# Lecture Notes: Designing a Minibinder against a CopY Family Regulator

The target is a CopY family transcriptional regulator from bacteria.

Target sequence: MGRKRKTGQLTPLELEIMKVLWDTGPATVQTVQERLAGEPRLAYTTVQTMLNVLHRKGKVKRALKSRAYEYEPVLSREKATSAAVRDILNRLFGGSAESLVMSLVESRHLTREKLARLSRLVETSQAPREPGKDEPGKGREASHGND

Starting binder sequence: QSVASAASALIRILTAYVDAKISGKPAKKLEAKASEKLKTAKSEDEAKSILVDFLEELFEKYGDIASEFLKELLKLLEEAIEKAQ

This is the structural model for those sequences.
């Protein structure tokens, strides 16, 4: 069973399905089937099975709309990209790439001050959004409003 | 294998990932500039400086477009600094 580690990574086919959903928004199995590239076209039941796998993994959600389930992405395109990138970067950094980066640090070509500057460059691209912050009754500092 | 060769490979891979997520392939120009400098680098320190300059430019130009990718890269770089402590 060389099926890999399903460590939250998307298989190539799962990623293609997610790409369709990111482009269309909520979609039925038929809509996803019609939009998937490739020859021959995948069977309806194959696409349905894959959407249900993604649902079980928490990557999509579904609701009965009209007369068919519609699936929509829970996993964002950005987060899927980050997970794939981190996986590849980890493979690189577990070898000669890690040695190279450590060498940059030891020779002071890469410093905390440079990393702080790079961090600011990435942070300015983010909308100020709290992911799921409406969790009631926890560290919400509701002791009269704010802390 | 040399620092210049390792730097070139890392630059190529990072460029491919930025360009795969952004249409128009804008990071290829950065790759080409860094690769040209690496061909004439005279020392390991020069090759390291070229790599860091590439990283800084990558973040400067694409930090708001490829932010998730660059955030993961930044975390790995921060981990490397912590290990060198």
């Amino acid at each position: 069973m060389g099926r890999k580690r399903k460590t939250g990574q998307l298989t190539p086919l799962e990623l293609e399905i997610m790409k369709v959903l990111w482009d269309t928004g909520p979609a039925t199995v038929q809509t996803v089937q019609e939009r998937l590239a490739g020859e021959p076209r995948l069977a309806y039941t194959t696409v349905q099975t894959m959407l249900n796998v993604l649902h079980r993994k928490g990557k999509v959600k579904r609701a009965l709309k009209s007369r068919a389930y519609e699936y929509e992405p829970v996993l964002s395109r950005e987060k899927a990209t980050s997970a794939a990138v981190r996986d590849i970067l980890n493979r690189l950094f577990g070898g000669s790439a890690e040695s190279l980066v450590m060498s940059l640090v030891e020779s002071r070509h890469l410093t905390r001050e440079k990393l702080a500057r790079l961090s600011r460059l990435v942070e300015t691209s983010q909308a100020p959004r709290e992911p799921g912050k409406d969790e009631p009754g926890k560290g919400r500092e509701a002791s009269h409003g704010n802390d | 294998q040399s620092v210049a060769s390792a730097a070139s490979a890392l630059i190529r891979i990072l460029t491919a990932y930025v360009d795969a997520k952004i249409s128009g392939k804008p990071a290829k120009k950065l790759e080409a500039k860094a690769s040209e400098k690496l061909k004439t680098a005279k020392s390991e320190d020069e090759a390291k400086s070229i790599l860091v300059d590439f990283l800084e430019e990558l973040f400067e130009k694409y930090g708001d477009i490829a932010s998730e990718f660059l955030k993961e890269l930044l975390k790995l770089l921060e981990e490397a600094i912590e290990k060198a402590q």

Every structure and every verdict on binding in these notes was computed from predicted models; nothing was measured in a laboratory.

## Step 1: Lys75Trp

The first change replaced the binder's Lys75, in helix 4, with tryptophan. The variant was predicted to bind worse than the parent, here the starting design, which was kept. Lys75 had made only slight contact with the target's Arg86, and the model could not place the tryptophan reliably. So small a contact does not explain the loss, though tryptophan's much greater bulk may have been hard to fit there.

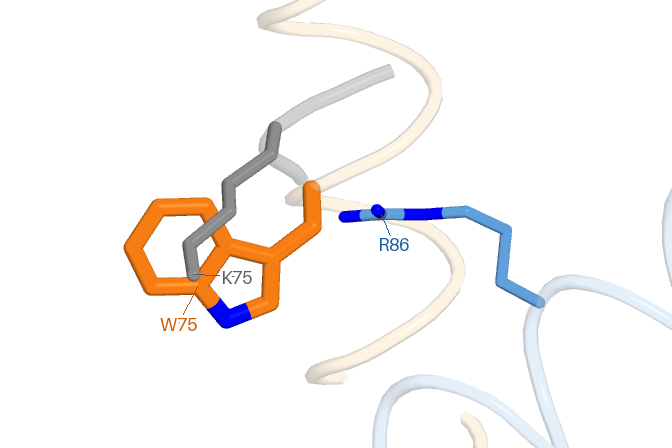
Close-up of Lys75Trp, with the old side chain in gray, the new one in orange and the target's Arg86 in blue. The close-ups each come from a single predicted structure, whose polar contacts are dashed; some don't hold up in repeat predictions, and the text doesn't count them.

## Step 2: Asp45Glu and Ser67Asp

Two changes were made together: Asp45Glu in helix 3 and Ser67Asp in helix 4. The modelled interface deteriorated greatly, and the parent stayed as it was. In the parent, the backbone of Asp45 hydrogen-bonded to the target's His109 and its side chain rested against the same residue, while Ser67 hydrogen-bonded to the target's Gln126. Neither new side chain could be placed with confidence. Glutamate keeps aspartate's charge, so the contacts do not explain so large a drop, and the two changes cannot be separated.

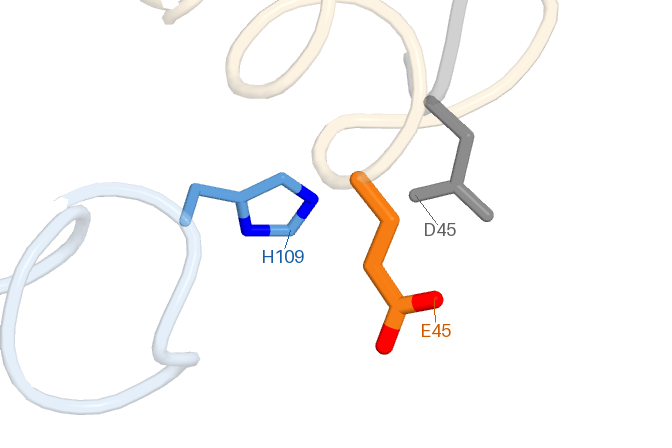
Close-up of Asp45Glu beside the target's His109.

## Step 3: Ala6Arg, Tyr17Met and Lys21Phe

Three changes in helix 1 were tried at once: Ala6Arg, Tyr17Met and Lys21Phe. The variant outperformed the parent in silico, so all three were carried forward. Ala6 had only brushed the target's Leu100; the arginine side chain hydrogen-bonded to the backbone of Ser96 and to Ser99, and lay against Leu100. Met17 kept tyrosine's contacts with Val85 and Ile88 and added Leu89. Phe21 packed against Thr81 and Val85, where lysine had made only a slight contact with Thr81. A likely reason is that more nonpolar surface met this largely nonpolar stretch of the target, but the step does not show which change mattered most.

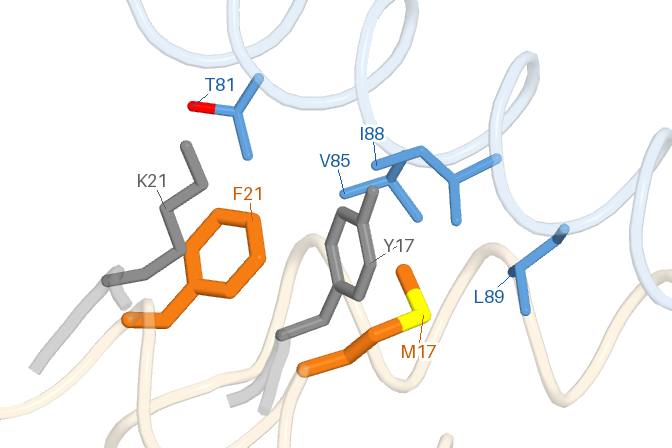
Close-up of Tyr17Met and Lys21Phe with the target's Thr81, Val85, Ile88 and Leu89.

## Step 4: Leu77Ala

This step made a single change, Leu77Ala, in helix 4. It was predicted to bind far worse, and leucine was retained. Leu77 had packed against the target's Val101 and Leu115; alanine kept only Leu115. Nearby, Met17 lost its contact with Leu89, Phe21 lost Val85 and Phe59 lost Val122. Since nothing else was changed, the predicted loss belongs to this substitution, probably because alanine is too small to fill the space leucine occupied.

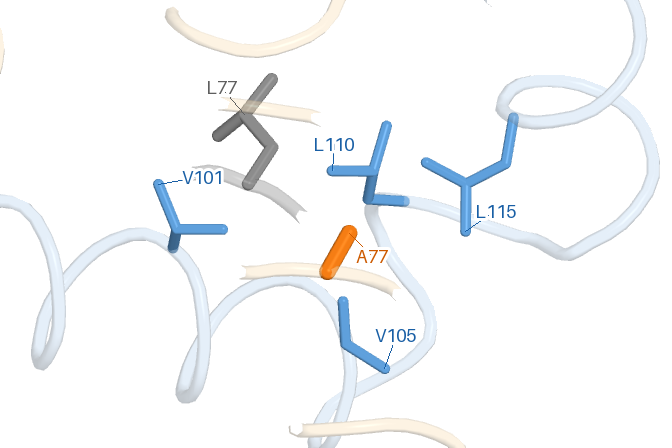
Close-up of Leu77Ala with the target's Val101, Val105, Leu110 and Leu115.

## Step 5: Leu10Arg and Glu68Phe

Leu10Arg in helix 1 was paired with Glu68Phe in helix 4. The pair underperformed the parent in silico by a wide margin, and neither change was kept. Leu10 had packed against the target's Leu92, and Glu68 against its Glu78 and Thr81. The model gave no dependable position for either replacement. Putting arginine's charge against a leucine is a plausible cause, but the phenylalanine could equally have contributed.

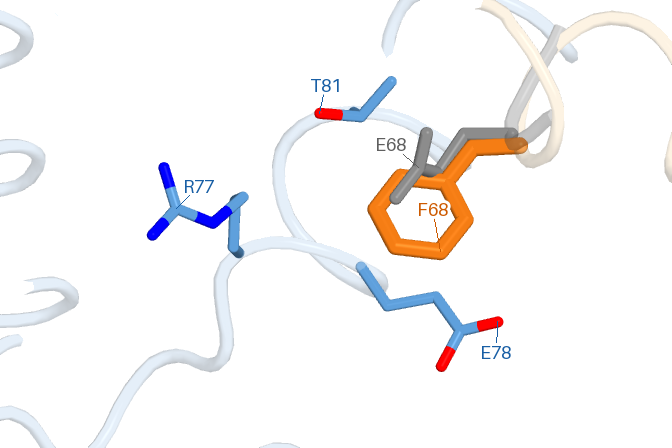
Close-up of Glu68Phe, laid onto the earlier design's pose, with the target's Arg77, Glu78 and Thr81.

## Step 6: Ile81Tyr

Here one residue of helix 4 was altered, by the change Ile81Tyr. The modelled interface improved, and Tyr81 became part of the parent. Isoleucine had packed against the target's Val105, Thr111, Arg112 and Leu115, and tyrosine touched the same four residues. Small gains appeared elsewhere, including a contact between the binder's Glu56 and the target's Lys114. The contact list alone does not account for the improvement; tyrosine's larger side chain may simply have covered this mixed surface better.

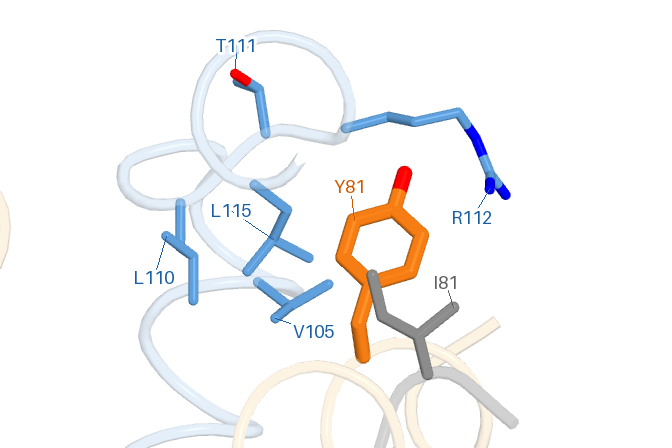
Close-up of Ile81Tyr with the target's Val105, Leu110, Thr111, Arg112 and Leu115.

## Step 7: Ala7Ile and Leu55Gly

The next pair was Ala7Ile in helix 1 and Leu55Gly in helix 3. Predicted binding became far worse, so the parent was left unchanged. Neither original residue had done much at the interface: Ala7 lightly touched the target's Leu100, and Leu55 its Leu118. Neither new residue was placed reliably. The contacts do not explain the size of the loss, although glycine removes all of leucine's nonpolar bulk.

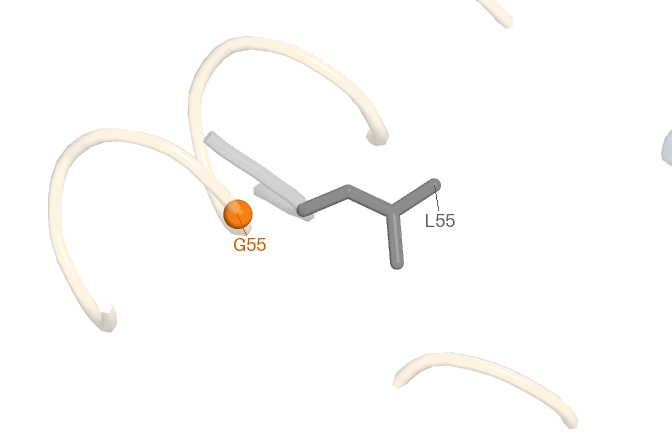
Close-up of Leu55Gly, laid onto the earlier design's pose, with no target residue near enough to be drawn.

## Step 8: Ala32Asn

Ala32Asn changed a residue in helix 2. In silico it performed about as well as the parent, which was retained. Neither alanine nor asparagine made a lasting contact with the target, so a polar side chain here probably had little to gain or lose at the interface.

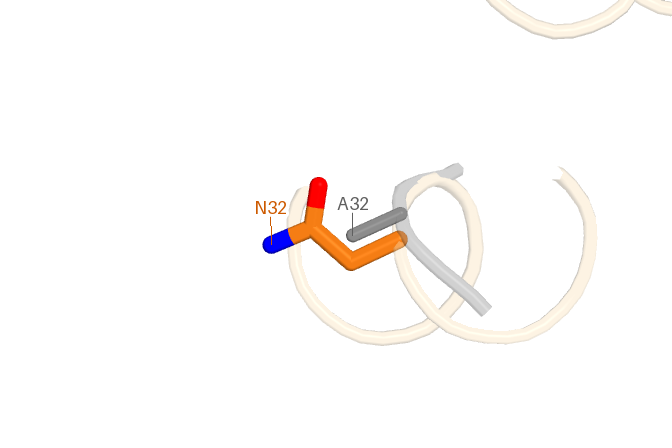
Close-up of Ala32Asn, with no target residue near enough to be drawn.

## Step 9: Arg6Lys, Ser23Thr and Lys83Arg

Three changes came together: Arg6Lys in helix 1, Ser23Thr in a loop and Lys83Arg in helix 4. The modelled interface was about level with the parent's, and none of the three was adopted. Lys6 lost arginine's hydrogen bonds to the target's Ser96 and Ser99 and only grazed Leu100. Thr23 lost serine's hydrogen bond to the target's Asp23. Arg83 kept both the salt bridge with Glu98 and the packing on Glu98 and Met102, as expected when one positive charge replaces another. The lost hydrogen bonds therefore had no clear predicted cost in this combination.

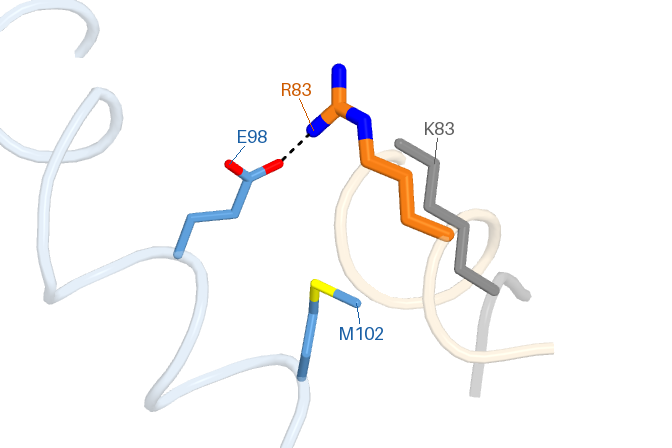
Close-up of Lys83Arg with the target's Glu98 and Met102.

## Step 10: Lys71Met

Lys71Met replaced a charged side chain in helix 4 with a nonpolar one. The variant was predicted to bind about as well as the parent, and lysine stayed. Both side chains packed against the target's Val122. That contact apparently did not depend on lysine's charge.

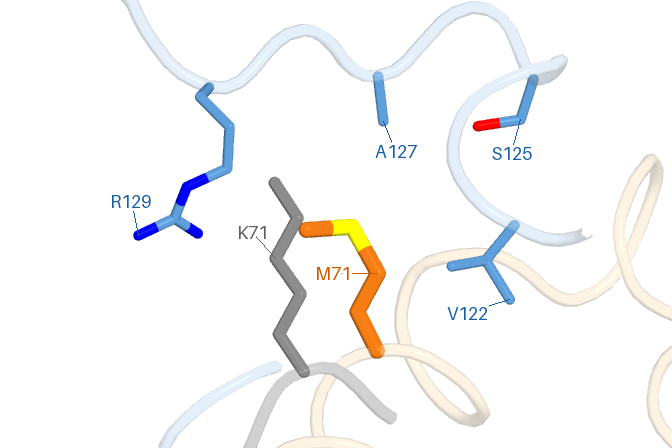
Close-up of Lys71Met with the target's Val122, Ser125, Ala127 and Arg129.

## Step 11: Glu56Pro and Tyr81Ala

Glu56Pro in helix 3 was combined with Tyr81Ala in helix 4. This variant was predicted to bind far worse, and both changes were dropped. Glu56 had packed against the target's Lys114, and Tyr81 against Val105, Thr111, Arg112 and Leu115. Neither replacement had a trustworthy position in the model. Alanine gives up most of tyrosine's bulk, which may explain part of the loss, but proline's share is unknown.

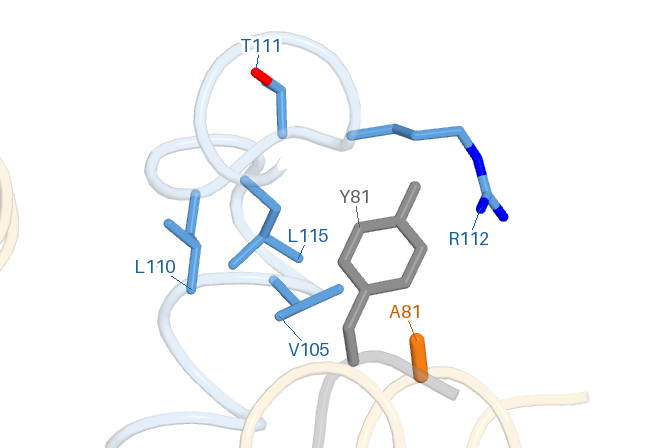
Close-up of Tyr81Ala, laid onto the earlier design's pose, with the target's Val105, Leu110, Thr111, Arg112 and Leu115.

## Step 12: Ala20Gln and Asp45Asn

Ala20Gln in helix 1 was tested with Asp45Asn in helix 3. No clear difference from the parent was predicted, and the parent was kept. Residue 20 touched the target's Leu15 and Lys19 only lightly, before and after. Asn45 preserved both the packing on the target's His109 and the hydrogen bond to it. That bond comes from the binder's backbone, which probably explains why losing the side chain's charge did not disturb it.

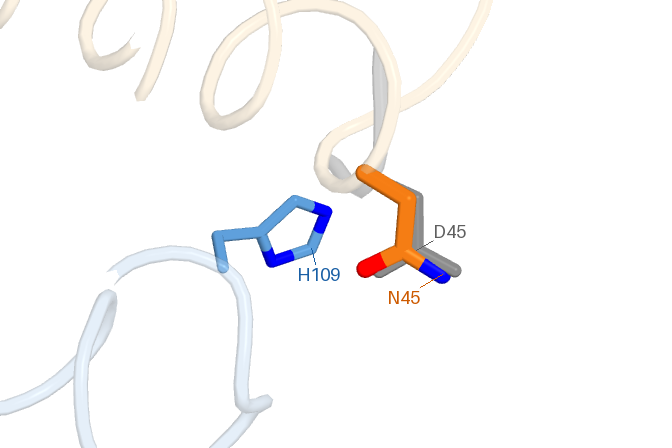
Close-up of Asp45Asn beside the target's His109.

## Step 13: Phe21Leu, Ile22Val and Tyr81Met

This step joined Phe21Leu in helix 1, Ile22Val in the loop after it and Tyr81Met in helix 4. The result was on a par with the parent in silico, so the parent did not change. Leu21 still packed against the target's Thr81 but lost contact with Arg77, and the backbone hydrogen bonds from residues 21 and 22 to the target's Arg77 and Lys19 disappeared. Met81 held all four of tyrosine's contacts. Methionine is also large and mostly nonpolar, which may be why it could stand in for tyrosine.

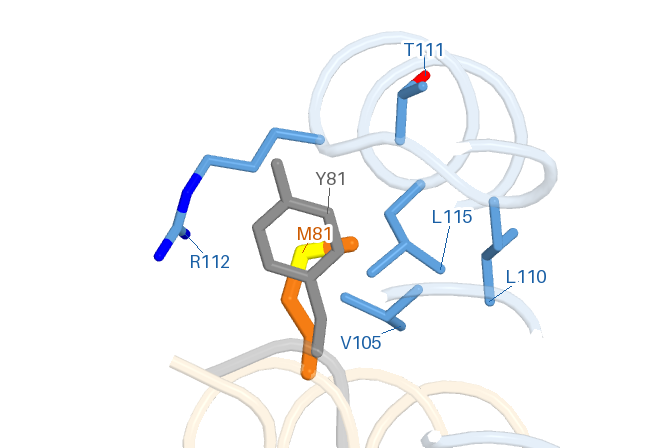
Close-up of Tyr81Met with the target's Val105, Leu110, Thr111, Arg112 and Leu115.

## Step 14: Tyr81Gln

Tyr81Gln was made on its own, at the same position in helix 4. The modelled interface deteriorated greatly, and tyrosine remained. Glutamine kept contact with the target's Val105, Arg112 and Leu115 but lost Thr111. Farther away, the salt bridge between the binder's Glu60 and the target's Arg117 was lost, as was Arg6's hydrogen bond to the backbone of Ser96. Glutamine is not a small residue, so its polarity is the likelier problem beside Val105 and Leu115.

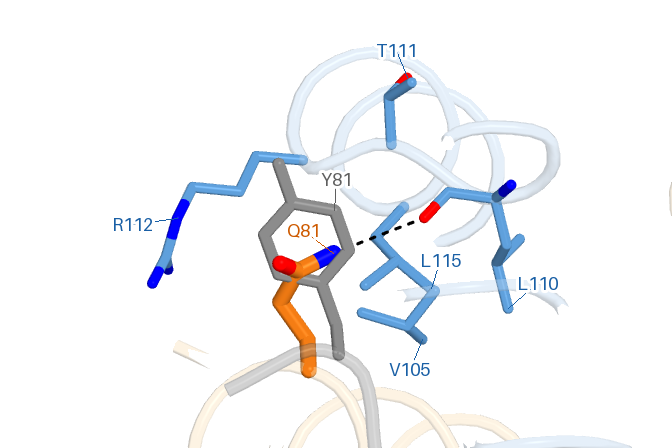
Close-up of Tyr81Gln with the target's Val105, Leu110, Thr111, Arg112 and Leu115.

## Step 15: Ala80Ile

Ala80Ile enlarged a nonpolar side chain in helix 4. It was predicted to bind about as well as the parent, and alanine was kept. Ala80 had touched only the target's Val101; isoleucine also reached Phe93, Glu98 and Met102. Meanwhile, the neighboring Lys83 lost its packing on Glu98. Extra contacts did not translate into a better prediction, and the contacts do not fully show why.

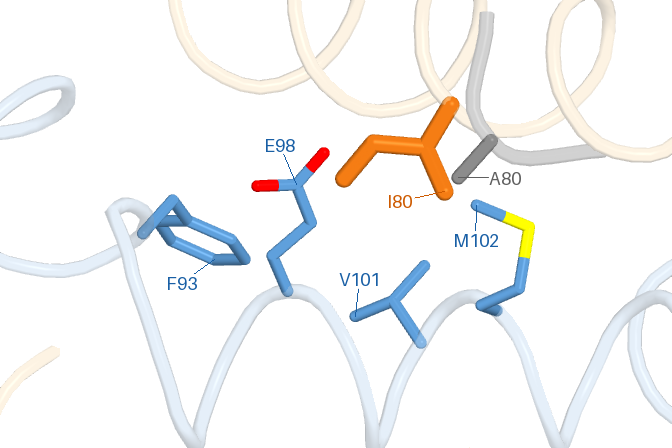
Close-up of Ala80Ile with the target's Phe93, Glu98, Val101 and Met102.

## Step 16: Leu14Ile, Lys48Glu and Leu77Glu

Leu14Ile in helix 1, Lys48Glu in helix 3 and Leu77Glu in helix 4 were introduced together. The trio underperformed the parent in silico by a large margin, and none was carried forward. Leu14 had barely met the target's Leu89, Lys48 had packed against Ser103, Leu104 and His109, and Leu77 had packed against Phe93 and Val101. None of the replacements was confidently positioned. A negative charge facing Phe93 and Val101 is a plausible cause, though the other changes may have added to the loss.

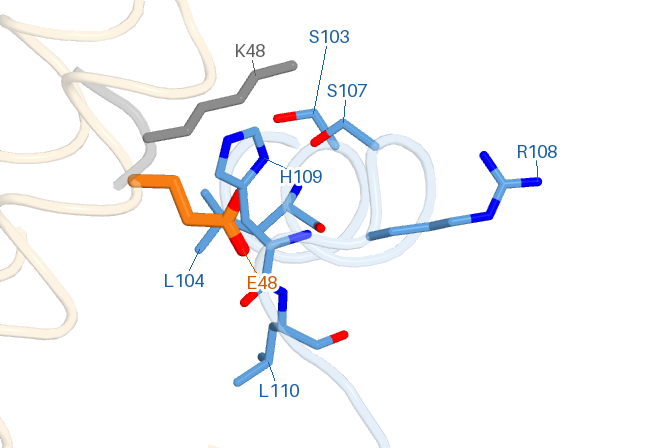
Close-up of Lys48Glu, laid onto the earlier design's pose, with the target's Ser103, Leu104, Ser107, Arg108, His109 and Leu110.

## Step 17: Glu56Asp and Leu76His

Glu56Asp in helix 3 was paired with Leu76His in helix 4. The variant was predicted to bind better than the parent, and both changes were carried forward. Asp56 kept glutamate's packing on the target's Lys114 and formed salt bridges with Lys114 and Arg117. His76 kept leucine's contacts with Leu89 and Phe93, and added packing and a hydrogen bond to Asn90. New polar pairings that cost no nonpolar contact at either position may explain the gain, but its division between the two is unknown.

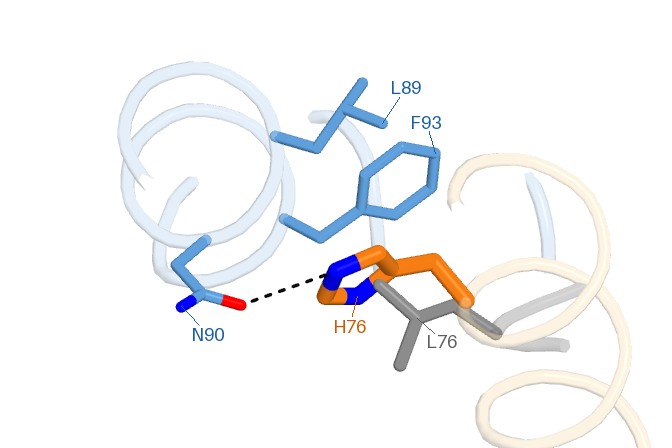
Close-up of Leu76His with the target's Leu89, Asn90 and Phe93.

## Step 18: Glu60His and Leu77Lys

Glu60His in helix 3 was combined with Leu77Lys in helix 4. Predicted binding was far worse, and the parent was retained. Glu60 had formed a salt bridge with the target's Arg117 and packed against Arg117 and Leu121; Leu77 had packed against Phe93 and Val101. The model settled on no reliable position for either new side chain. Lysine is long enough to fill space, so its charge in a nonpolar setting is a likely difficulty, although losing Glu60 may also have hurt.

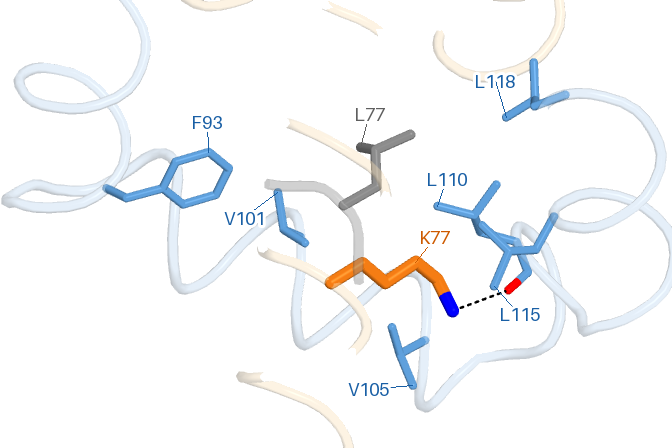
Close-up of Leu77Lys with the target's Phe93, Val101, Val105, Leu110, Leu115 and Leu118.

## Step 19: Leu55Arg and Glu82Lys

The last pair was Leu55Arg in helix 3 and Glu82Lys in helix 4. It was predicted to bind far worse than the parent, and neither change was kept. Leu55 had only skimmed the target's Leu118, whereas Glu82 had formed a salt bridge with the target's Arg112. Neither new residue was placed with confidence. Lysine would set a positive charge near Arg112, a probable source of repulsion, but the effect of Leu55Arg cannot be ruled out.

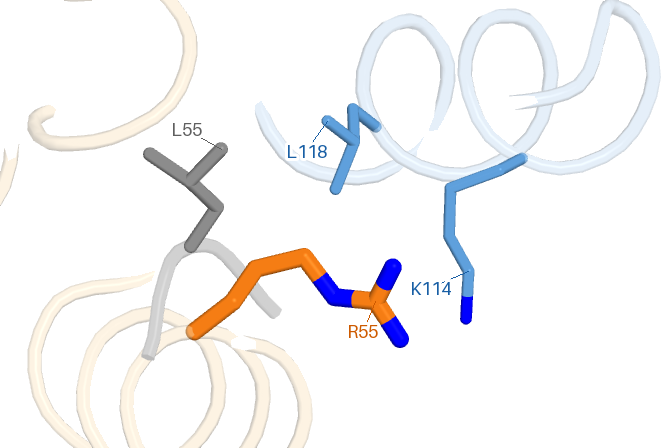
Close-up of Leu55Arg, laid onto the earlier design's pose, with the target's Lys114 and Leu118.

## The Final Design

The best design overall was the one from step 17. It carried Ala6Arg, Tyr17Met, Lys21Phe, Glu56Asp, Leu76His and Ile81Tyr, and was predicted to bind far better than the starting design.

Final binder sequence: QSVASRASALIRILTAMVDAFISGKPAKKLEAKASEKLKTAKSEDEAKSILVDFLDELFEKYGDIASEFLKELLKHLEEAYEKAQ

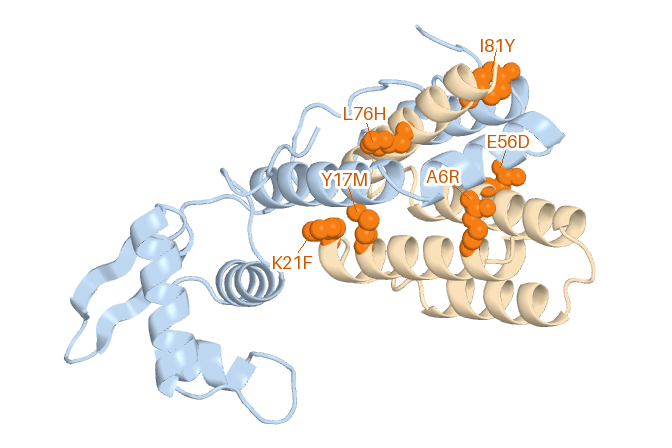
The whole final complex, with the target in pale blue, the binder in pale orange and the side chains that differ from the start shown as orange spheres.

## What This Target Wants from a Binder

The predictions favor a nonpolar center with charged residues around it. Position 77 of the binder, facing the target's Phe93 and Val101, needs a large nonpolar side chain: alanine alone was predicted to be far worse, and both combinations that put a charge there also fell sharply. Position 81, near Val105, Thr111, Arg112 and Leu115, favors a large, mostly nonpolar side chain. Tyrosine was predicted to beat isoleucine, methionine matched it in a combination, and glutamine alone failed badly in the model.

In helix 1, Met17 and Phe21 suit the nonpolar stretch around the target's Val85 and Ile88, although their benefit was seen only together with Arg6. Leucine at position 21 also held up in a combination. Leu10, against Leu92, is probably best left nonpolar.

Around this center, charges should oppose those of the target. Acidic residues at positions 56, 60, 72 and 82 face the target's Lys114, Arg117, Arg86 and Arg112, while a basic residue at 83 faces Glu98. These pairings are sensible to keep, but no step isolated the value of any one of them. Histidine at 76 adds a polar link to Asn90 while still packing on Leu89 and Phe93.

The predictions advise against tryptophan at 75, and they urge caution at 55, where both combinations containing a change did far worse despite its slight contact with the target. Positions 32, 71 and 80 tolerated their single changes, so they offer room for variation but, so far, no predicted gain.